The binder covered a surface of a WbuC-family cupin fold metalloprotein from Lachnospiraceae that was made up of one face of a helix and a neighbouring strand, together with the loop leading into that strand. The helix presented charged side chains interspersed with small and hydrophobic ones, while the strand and loop offered exposed backbone groups. The binder was a nanobody of 119 residues, numbered here sequentially rather than by an antibody scheme. All structures and effects were obtained by computational assessment of the interface, and none was measured in the laboratory.

Target sequence: MAAEYNSWRVAVLNYCEIVEKGLIQRLERHTETDEIFLLRQGEAWLILGGGGEAPAQVRAFPMGQDVIYNVHRSFWHHIVMTEEASVLIVENSDVCSDYAELPGDLAEALKSKIQFSQEVGRGSYSGTVQRQK

Starting nanobody: QVQLVESGGGLVQPGGSLRLSCAASGSISDFNGVGWYRQAPGEQRESVASMTSDGRINYADSVKGRFTISRDNAKNTVALQMNSLKPEDTAVYYCHAIRVTEYGSSNYWGQGTQVTVSS

A model of the two together, with the target as the first chain:
Amino acid sequence: MAAEYNSWRVAVLNYCEIVEKGLIQRLERHTETDEIFLLRQGEAWLILGGGGEAPAQVRAFPMGQDVIYNVHRSFWHHIVMTEEASVLIVENSDVCSDYAELPGDLAEALKSKIQFSQEVGRGSYSGTVQRQK
Amino acid sequence: QVQLVESGGGLVQPGGSLRLSCAASGSISDFNGVGWYRQAPGEQRESVASMTSDGRINYADSVKGRFTISRDNAKNTVALQMNSLKPEDTAVYYCHAIRVTEYGSSNYWGQGTQVTVSS
Repeated sequence: MAAEYNSWRVAVLNYCEIVEKGLIQRLERHTETDEIFLLRQGEAWLILGGGGEAPAQVRAFPMGQDVIYNVHRSFWHHIVMTEEASVLIVENSDVCSDYAELPGDLAEALKSKIQFSQEVGRGSYSGTVQRQK
Repeated sequence: QVQLVESGGGLVQPGGSLRLSCAASGSISDFNGVGWYRQAPGEQRESVASMTSDGRINYADSVKGRFTISRDNAKNTVALQMNSLKPEDTAVYYCHAIRVTEYGSSNYWGQGTQVTVSS
């Protein structure tokens, strides 16, 4: 916990099973906080399912390195990451999470859509990521 | 804008075989997943078989070993070979496709083809 004002916290998400692409099965939402993500290194994809009562119009896109993404409260989301990836998180400390299972065919379609590229490590100057394949 | 059209349904005796085919108006390589669902009267629509664009295949437990999904990208078709048919397989069978993009996702459904397994 680096710092807070009005119960905000800063954290770092490192690779674990929950963010493994092959294990996508559900989305989460936080009804009481926005959640800011910033990809610091490696590769990550953000999966979004909107702000309705259940996930809908699910979409997925690769995160840009050093780009700030603000997922508004109650928006369904999930992140998948490579093993070397690191994501900065800023959110309220008092987090309440809801979960929703994805239909099996959609989960498999997401695994097929999401592709990680090989990337020579981050350059000596921040803010630039090169993609291959 | 994408259209899926099923064919190959019909009446067959228990133990028999049928082959369903689904023709797509667009390229099936643009979908992240394709497959078959079925719905019997009074029941919910259930997944039968699916195939992802990277080639992963899934079957419902009730059809494993009897049904085989395949696709022909050149002909834009998805097929379901159904062997050892049982009365419980009686349903309307639907071709289904999913596309996931950075902007949203879409499900596409055919109109359905009736399969009836009865002596």

In the starting model, the nanobody's CDR1, CDR2, framework residue Tyr37 and the early part of CDR3 met the target helix between Asp105 and Lys113. The following stretch of CDR3 ran alongside target residues Val58 to Phe61. Each variant was compared with the parent, the best design up to that point. All mutations were in the nanobody.

The variant N58Q/G104Y came out far behind the starting design in the prediction. Asn58 in CDR2 had only grazed the target's Glu108, and Gly104 in CDR3 had lain lightly against target Gln57, Val58 and Arg59. The variant could not be placed reliably on the target, so its new contacts were unknown. Glycine allows close approach and unusual backbone angles, either of which a tyrosine may have prevented.

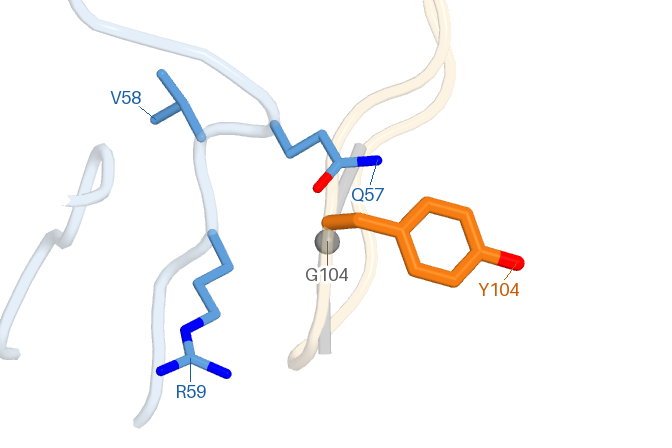
G104Y beside target Gln57, Val58 and Arg59, with the old residue in gray, the new side chain in orange and the target in blue. Each close-up shows one of several predicted models, with close polar atoms joined by dashes; a bond that most other predictions lack is treated as absent in the text.

N32Y/Y103T also fell far behind, with no dependable model of the complex. Asn32 in CDR1 had rested on Ala109 of the target helix, while Tyr103 in CDR3 had brushed the target's Arg59. An aromatic ring may have been too large against the helix, although the loss of one from CDR3 could equally have been responsible.

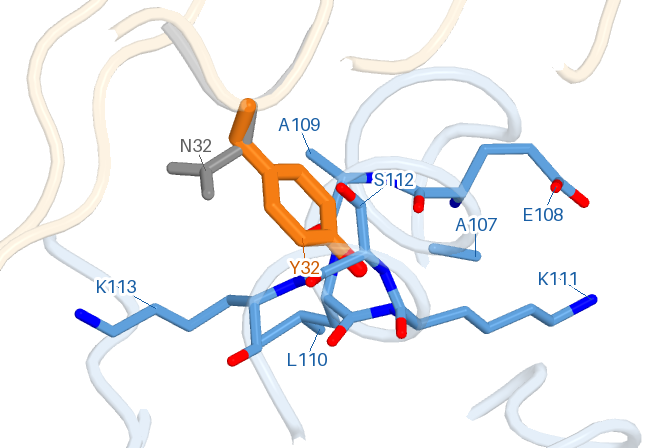
N32Y overlaid on the parent's pose, with target residues Ala107 to Lys113.

The prediction put S53Y/E102F well behind the parent. Ser53 in CDR2 had hydrogen-bonded to the target's Ser112. Glu102 in CDR3 had bonded through its backbone to target Arg59 and leaned against Phe61. Phenylalanine might in principle have paired with that aromatic ring, but no credible arrangement emerged, perhaps because tyrosine could not reproduce the short reach of the serine hydroxyl.

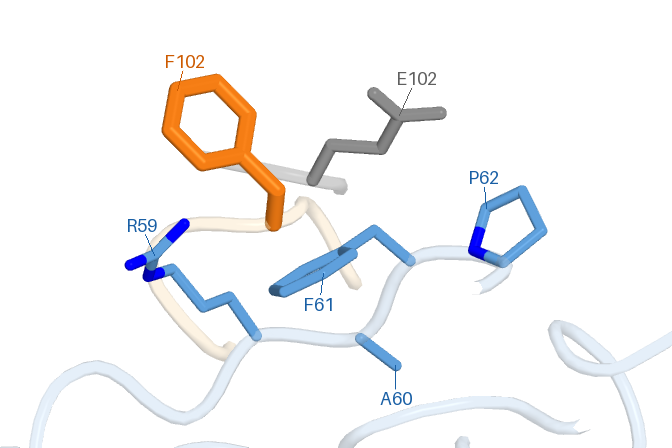
E102F overlaid on the parent's pose, with target Arg59, Ala60, Phe61 and Pro62.

With G104R/S105N, two adjacent mutations in CDR3, the design came out far behind. Ser105 had made two hydrogen bonds to the main chain of the target's Val58, one from its own backbone, and neither could be confirmed in the uncertain model that resulted. Arginine in place of Gly104 would have brought bulk and positive charge near target Arg59, plausibly disturbing this pairing.

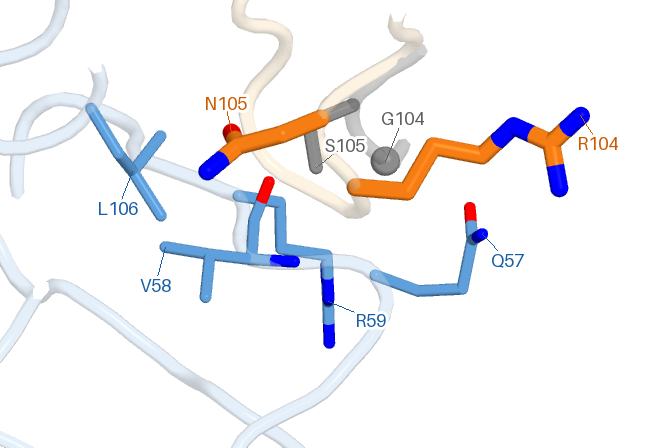
G104R and S105N overlaid on the parent's pose, with target Gln57, Val58, Arg59 and Leu106.

T52V/T101R trailed the parent by a wide margin. Thr52 in CDR2 had sat against the target's Glu108, and Thr101 in CDR3 had shared a main-chain hydrogen bond with target Ala60. Valine kept the shape of threonine but lacked its hydroxyl, while arginine put a long cation near target Lys113. Either might have been unfavourable, but the binding mode was too uncertain to distinguish them.

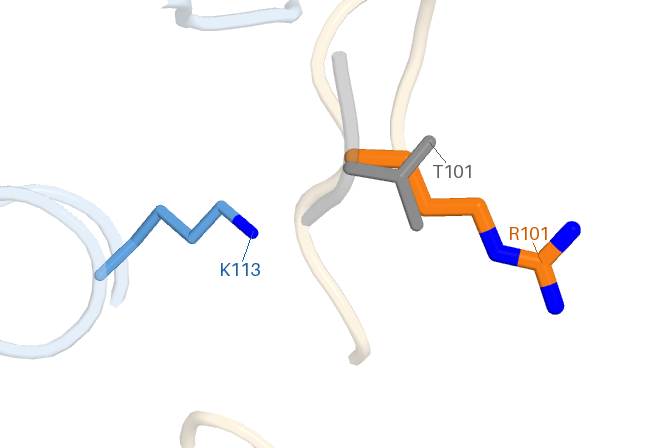
T101R overlaid on the parent's pose, with target Lys113.

For I98D/G104S, the prediction was again far behind. Ile98 in CDR3 had formed a nonpolar contact with target Asp105, Leu106 and Ala109, and the variant found no convincing position on the target. Aspartate would have removed that hydrophobic surface and set one carboxylate beside another, a likely penalty, though the simultaneous loss of Gly104 may have contributed.

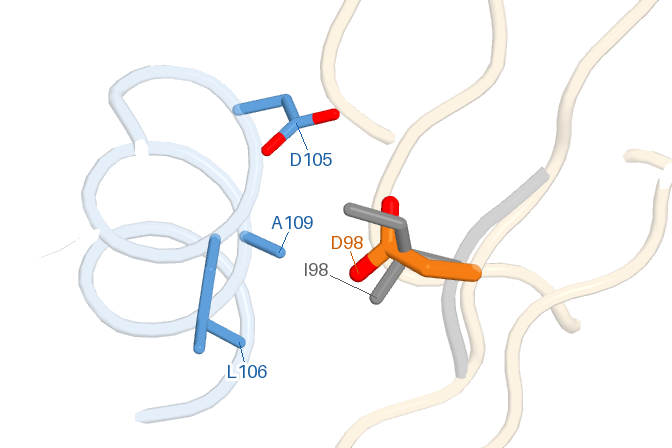
I98D overlaid on the parent's pose, with target Asp105, Leu106 and Ala109.

G33P/S53D came out a long way behind. Gly33 in CDR1 had made only marginal contact with the target's Ala109, and Ser53 had supplied the hydrogen bond to target Ser112. Proline restricts the backbone and removes its amide hydrogen, while aspartate cannot ordinarily donate a hydrogen bond as serine does. Either change might explain why the complex was no longer well defined.

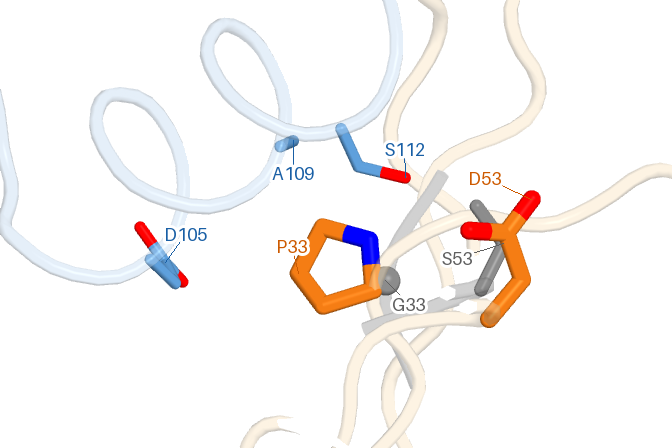
G33P and S53D overlaid on the parent's pose, with target Asp105, Ala109 and Ser112.

The pair N32Q/D54L placed far behind the parent as well. Asn32 and the CDR2 residue Asp54 had lain against target Ala109 and Ser112, respectively. Glutamine lengthened the amide side chain by one carbon, and leucine put a hydrocarbon beside a polar hydroxyl. No trustworthy contacts remained to examine, but the result suggested a preference for short polar residues at one or both sites.

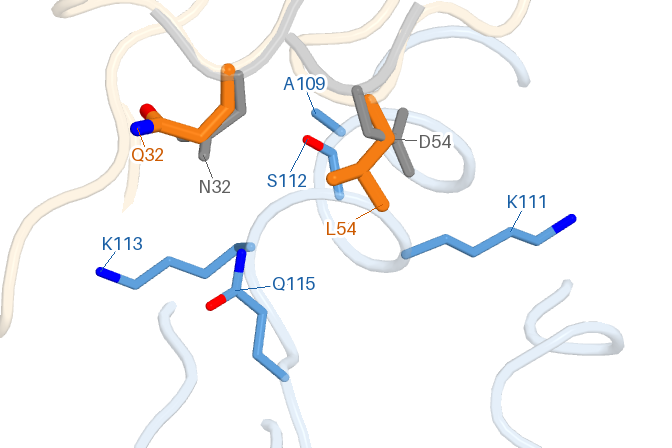
N32Q and D54L overlaid on the parent's pose, with target Ala109, Lys111, Ser112, Lys113 and Gln115.

T101L/S105F was predicted to lie far behind. Both original CDR3 residues had bonded to the target's main chain, Thr101 at Ala60 and Ser105 at Val58, and the variant lacked a reliable docking geometry. Although backbone bonds do not require a particular side chain, larger hydrophobic groups may have held the two chains out of register.

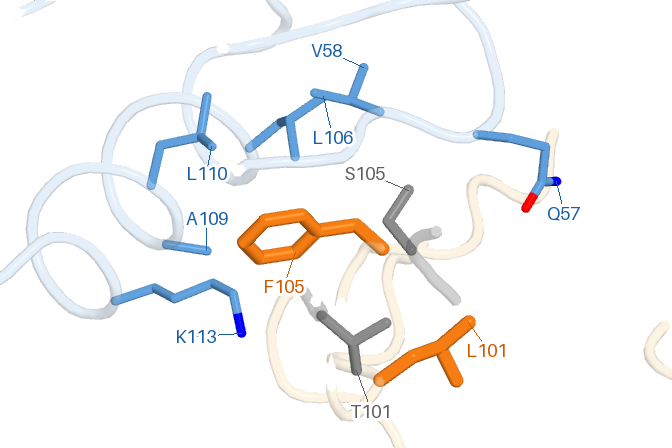
T101L and S105F with target Gln57, Val58, Leu106, Ala109, Leu110 and Lys113.

D54W/Y103H, too, came out far behind, and its placement was unresolved. Tryptophan replaced the small acidic residue next to the target's Ser112, while histidine shortened the aromatic side chain that had skimmed target Arg59. The indole may have been difficult to accommodate at the end of the helix, but its effect could not be separated from that of the histidine.

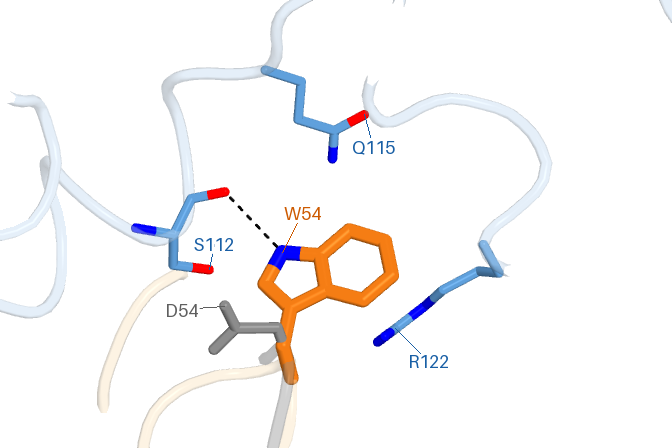
D54W with target Ser112, Gln115 and Arg122.

G55D/S105T came out ahead in the prediction and became the new parent. Position 55 in CDR2 had no consistent contact with the target as either glycine or aspartate. Thr105 retained both hydrogen bonds to target Val58, and the nanobody's Asn32 gained a contact with target Lys113. Unlike asparagine or phenylalanine, threonine kept the serine hydroxyl, and its branched side chain may have favoured an extended backbone. The gain could not, however, be assigned to either mutation alone.

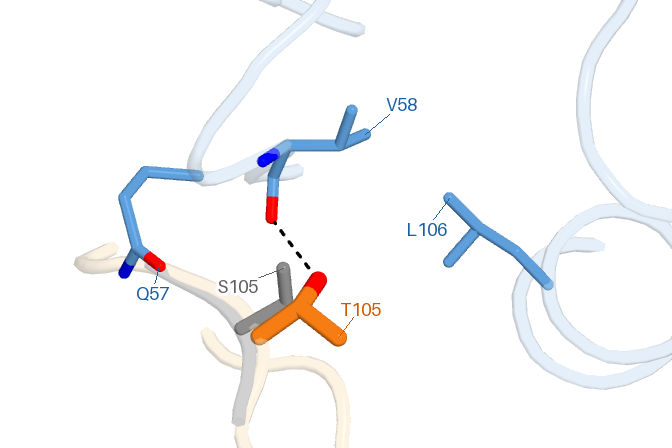
S105T with target Gln57, Val58 and Leu106.

On this new background, N58Q/Y103V came out far behind. The replaced residues had made only glancing contacts, Asn58 with target Glu108 and Tyr103 with target Arg59, yet the complex could no longer be modelled with confidence. Such slight contacts did not explain so large an effect, and a role in supporting the nanobody's own loops was possible.

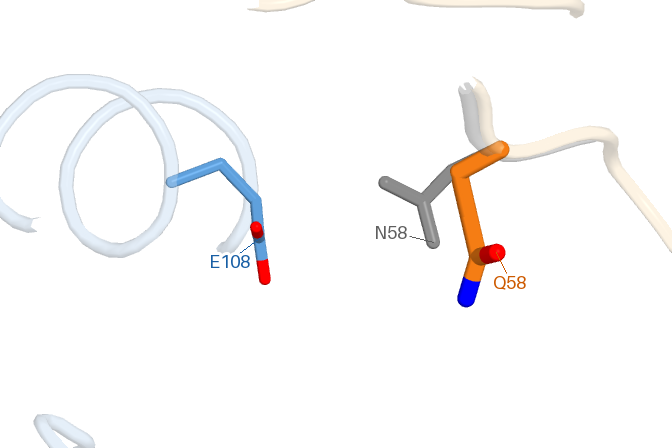
N58Q overlaid on the parent's pose, with target Glu108.

The prediction left N32Y/Y103F far behind the parent, without a settled binding mode. Asn32 by then lay against both Ala109 and Lys113 of the target. Because phenylalanine removed only a hydroxyl from Tyr103, crowding by tyrosine at position 32 was the more natural explanation, although neither mutation was tested alone.

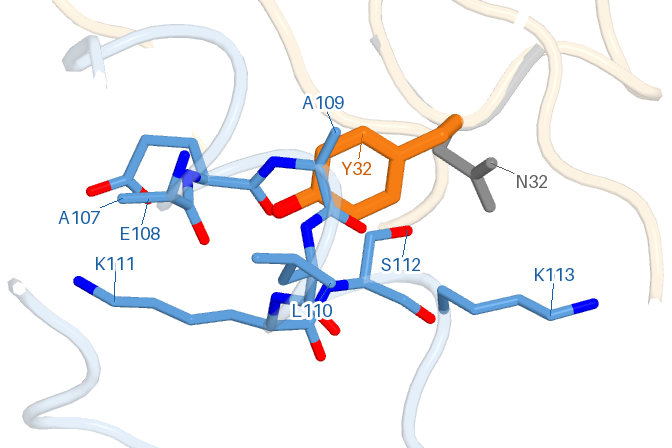
N32Y overlaid on the parent's pose, with target residues Ala107 to Lys113.

T52A/Y103I fell well behind, although its contacts could still be read. Where Thr52 had pressed against the target's Glu108, alanine only grazed Glu108 and Ser112. Ile103 brushed target Arg59 much as tyrosine had, and the nanobody's Asn32 gained a backbone hydrogen bond to target Ser112. Looser packing at position 52 may have outweighed that bond, but every variant lacking Tyr103 had also fared badly.

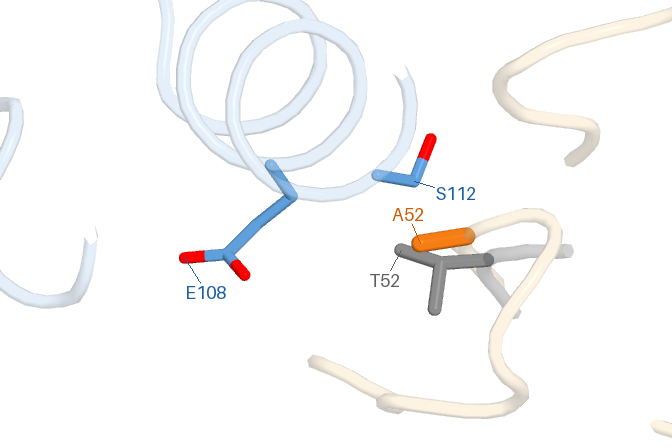
T52A with target Glu108 and Ser112.

N32T/T101I came out far behind and gave no secure placement. Threonine introduced a branch close to the backbone where Asn32 had met target Ala109 and Lys113. Isoleucine kept the branching of Thr101, the partner of target Ala60, but exchanged its hydroxyl for an ethyl group. Together with the arginine and leucine variants, this was consistent with a need for a small polar residue at position 101.

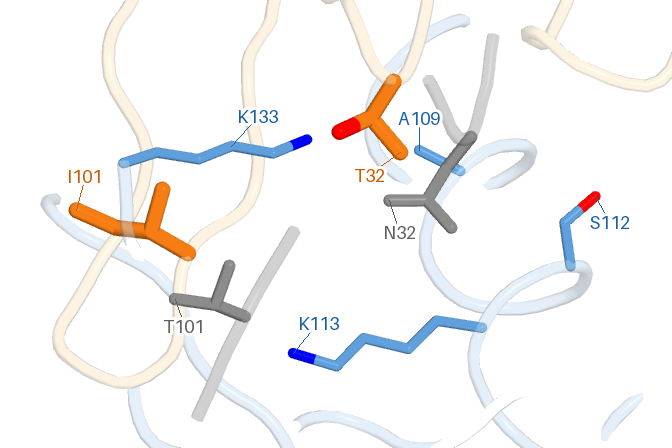
N32T and T101I with target Ala109, Ser112, Lys113 and Lys133.

R56A/Y103E landed far behind in the prediction. Arg56 in CDR2 had formed a salt bridge with the target's Glu108, hydrogen-bonded to its backbone and lain along Lys111 despite their like charges. Alanine could replace none of these interactions. Glutamate at position 103 might have attracted target Arg59, but the model was too uncertain to show any such compensation.

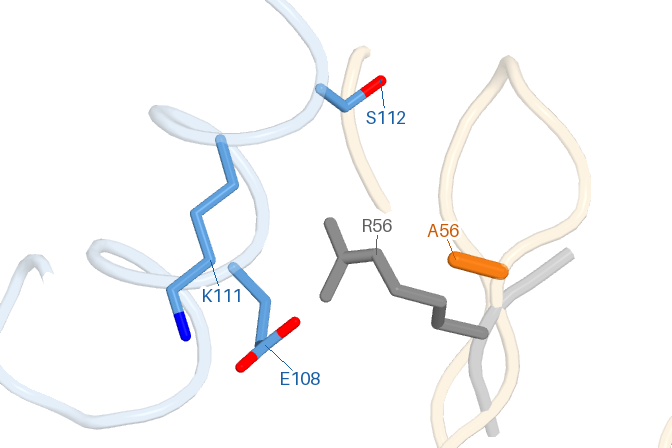
R56A with target Glu108, Lys111 and Ser112.

G33L/N107Y came out ahead of the parent and was retained. Neither Gly33 nor the CDR3 residue Asn107 had touched the target consistently in that parent. Leu33 now nestled against target Asp105 and Ala109, Tyr107 lightly contacted target Leu106, and the nanobody's Asn32 gained a backbone hydrogen bond to target Ser112. Leucine probably filled vacant space against the helix without the backbone restriction of proline, though the tyrosine may have shared in the gain.

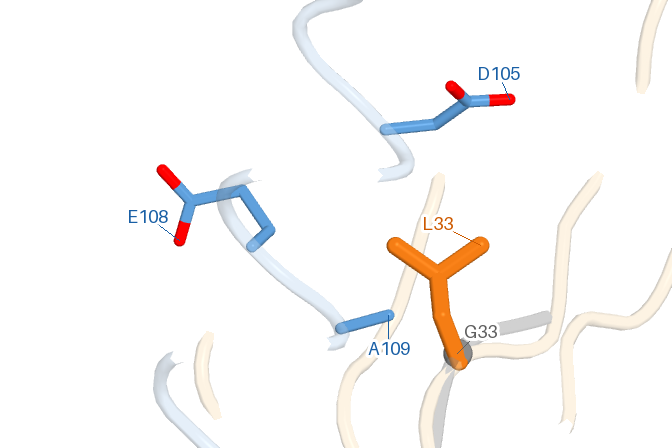
G33L with target Asp105, Glu108 and Ala109.

The best design overall therefore carried G33L/G55D/S105T/N107Y. It came out far ahead of the starting nanobody in the prediction, with a confidently modelled interface.

Final nanobody: QVQLVESGGGLVQPGGSLRLSCAASGSISDFNLVGWYRQAPGEQRESVASMTSDDRINYADSVKGRFTISRDNAKNTVALQMNSLKPEDTAVYYCHAIRVTEYGTSYYWGQGTQVTVSS

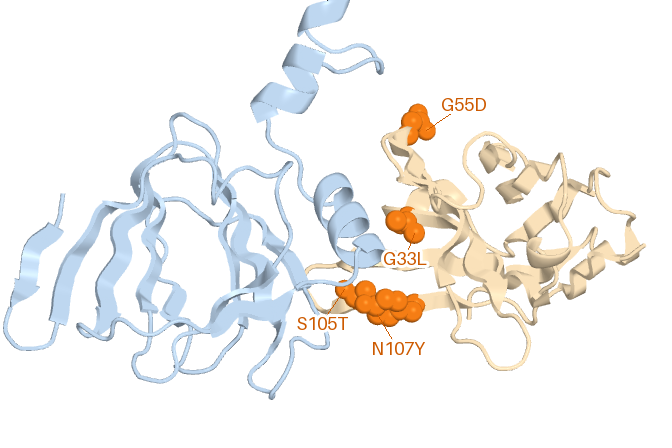
The final complex, with the target in pale blue, the nanobody in pale orange and the side chains that differ from the start as orange spheres.

Taken together, the predictions favoured a binder that covered the target's Ala109 with aliphatic side chains, here Leu33, Ile98 and Val100, and surrounded them with polar partners for the helix. Target Asp105 was met by hydrogen bonds from Tyr37 and His96, Glu108 by the positive charge of Arg56 and the packing of Thr52, and Ser112 by the short polar residues Asn32, Ser53 and Asp54. Along target Val58 to Ala60, the favoured arrangement was backbone pairing through Thr101, Glu102 and a small hydroxyl-bearing residue at position 105, with Tyr103 and Gly104 preserved. Since mutations were always paired, individual preferences remained inferences. With that qualification, the predictions argued against bulky residues at binder positions 32, 53, 54, 101, 104 and 105, an acid at 98, proline at 33, and truncation of Thr52 or Arg56. They favoured keeping the existing hydrogen bonds while adding nonpolar contact where the helix was still uncovered.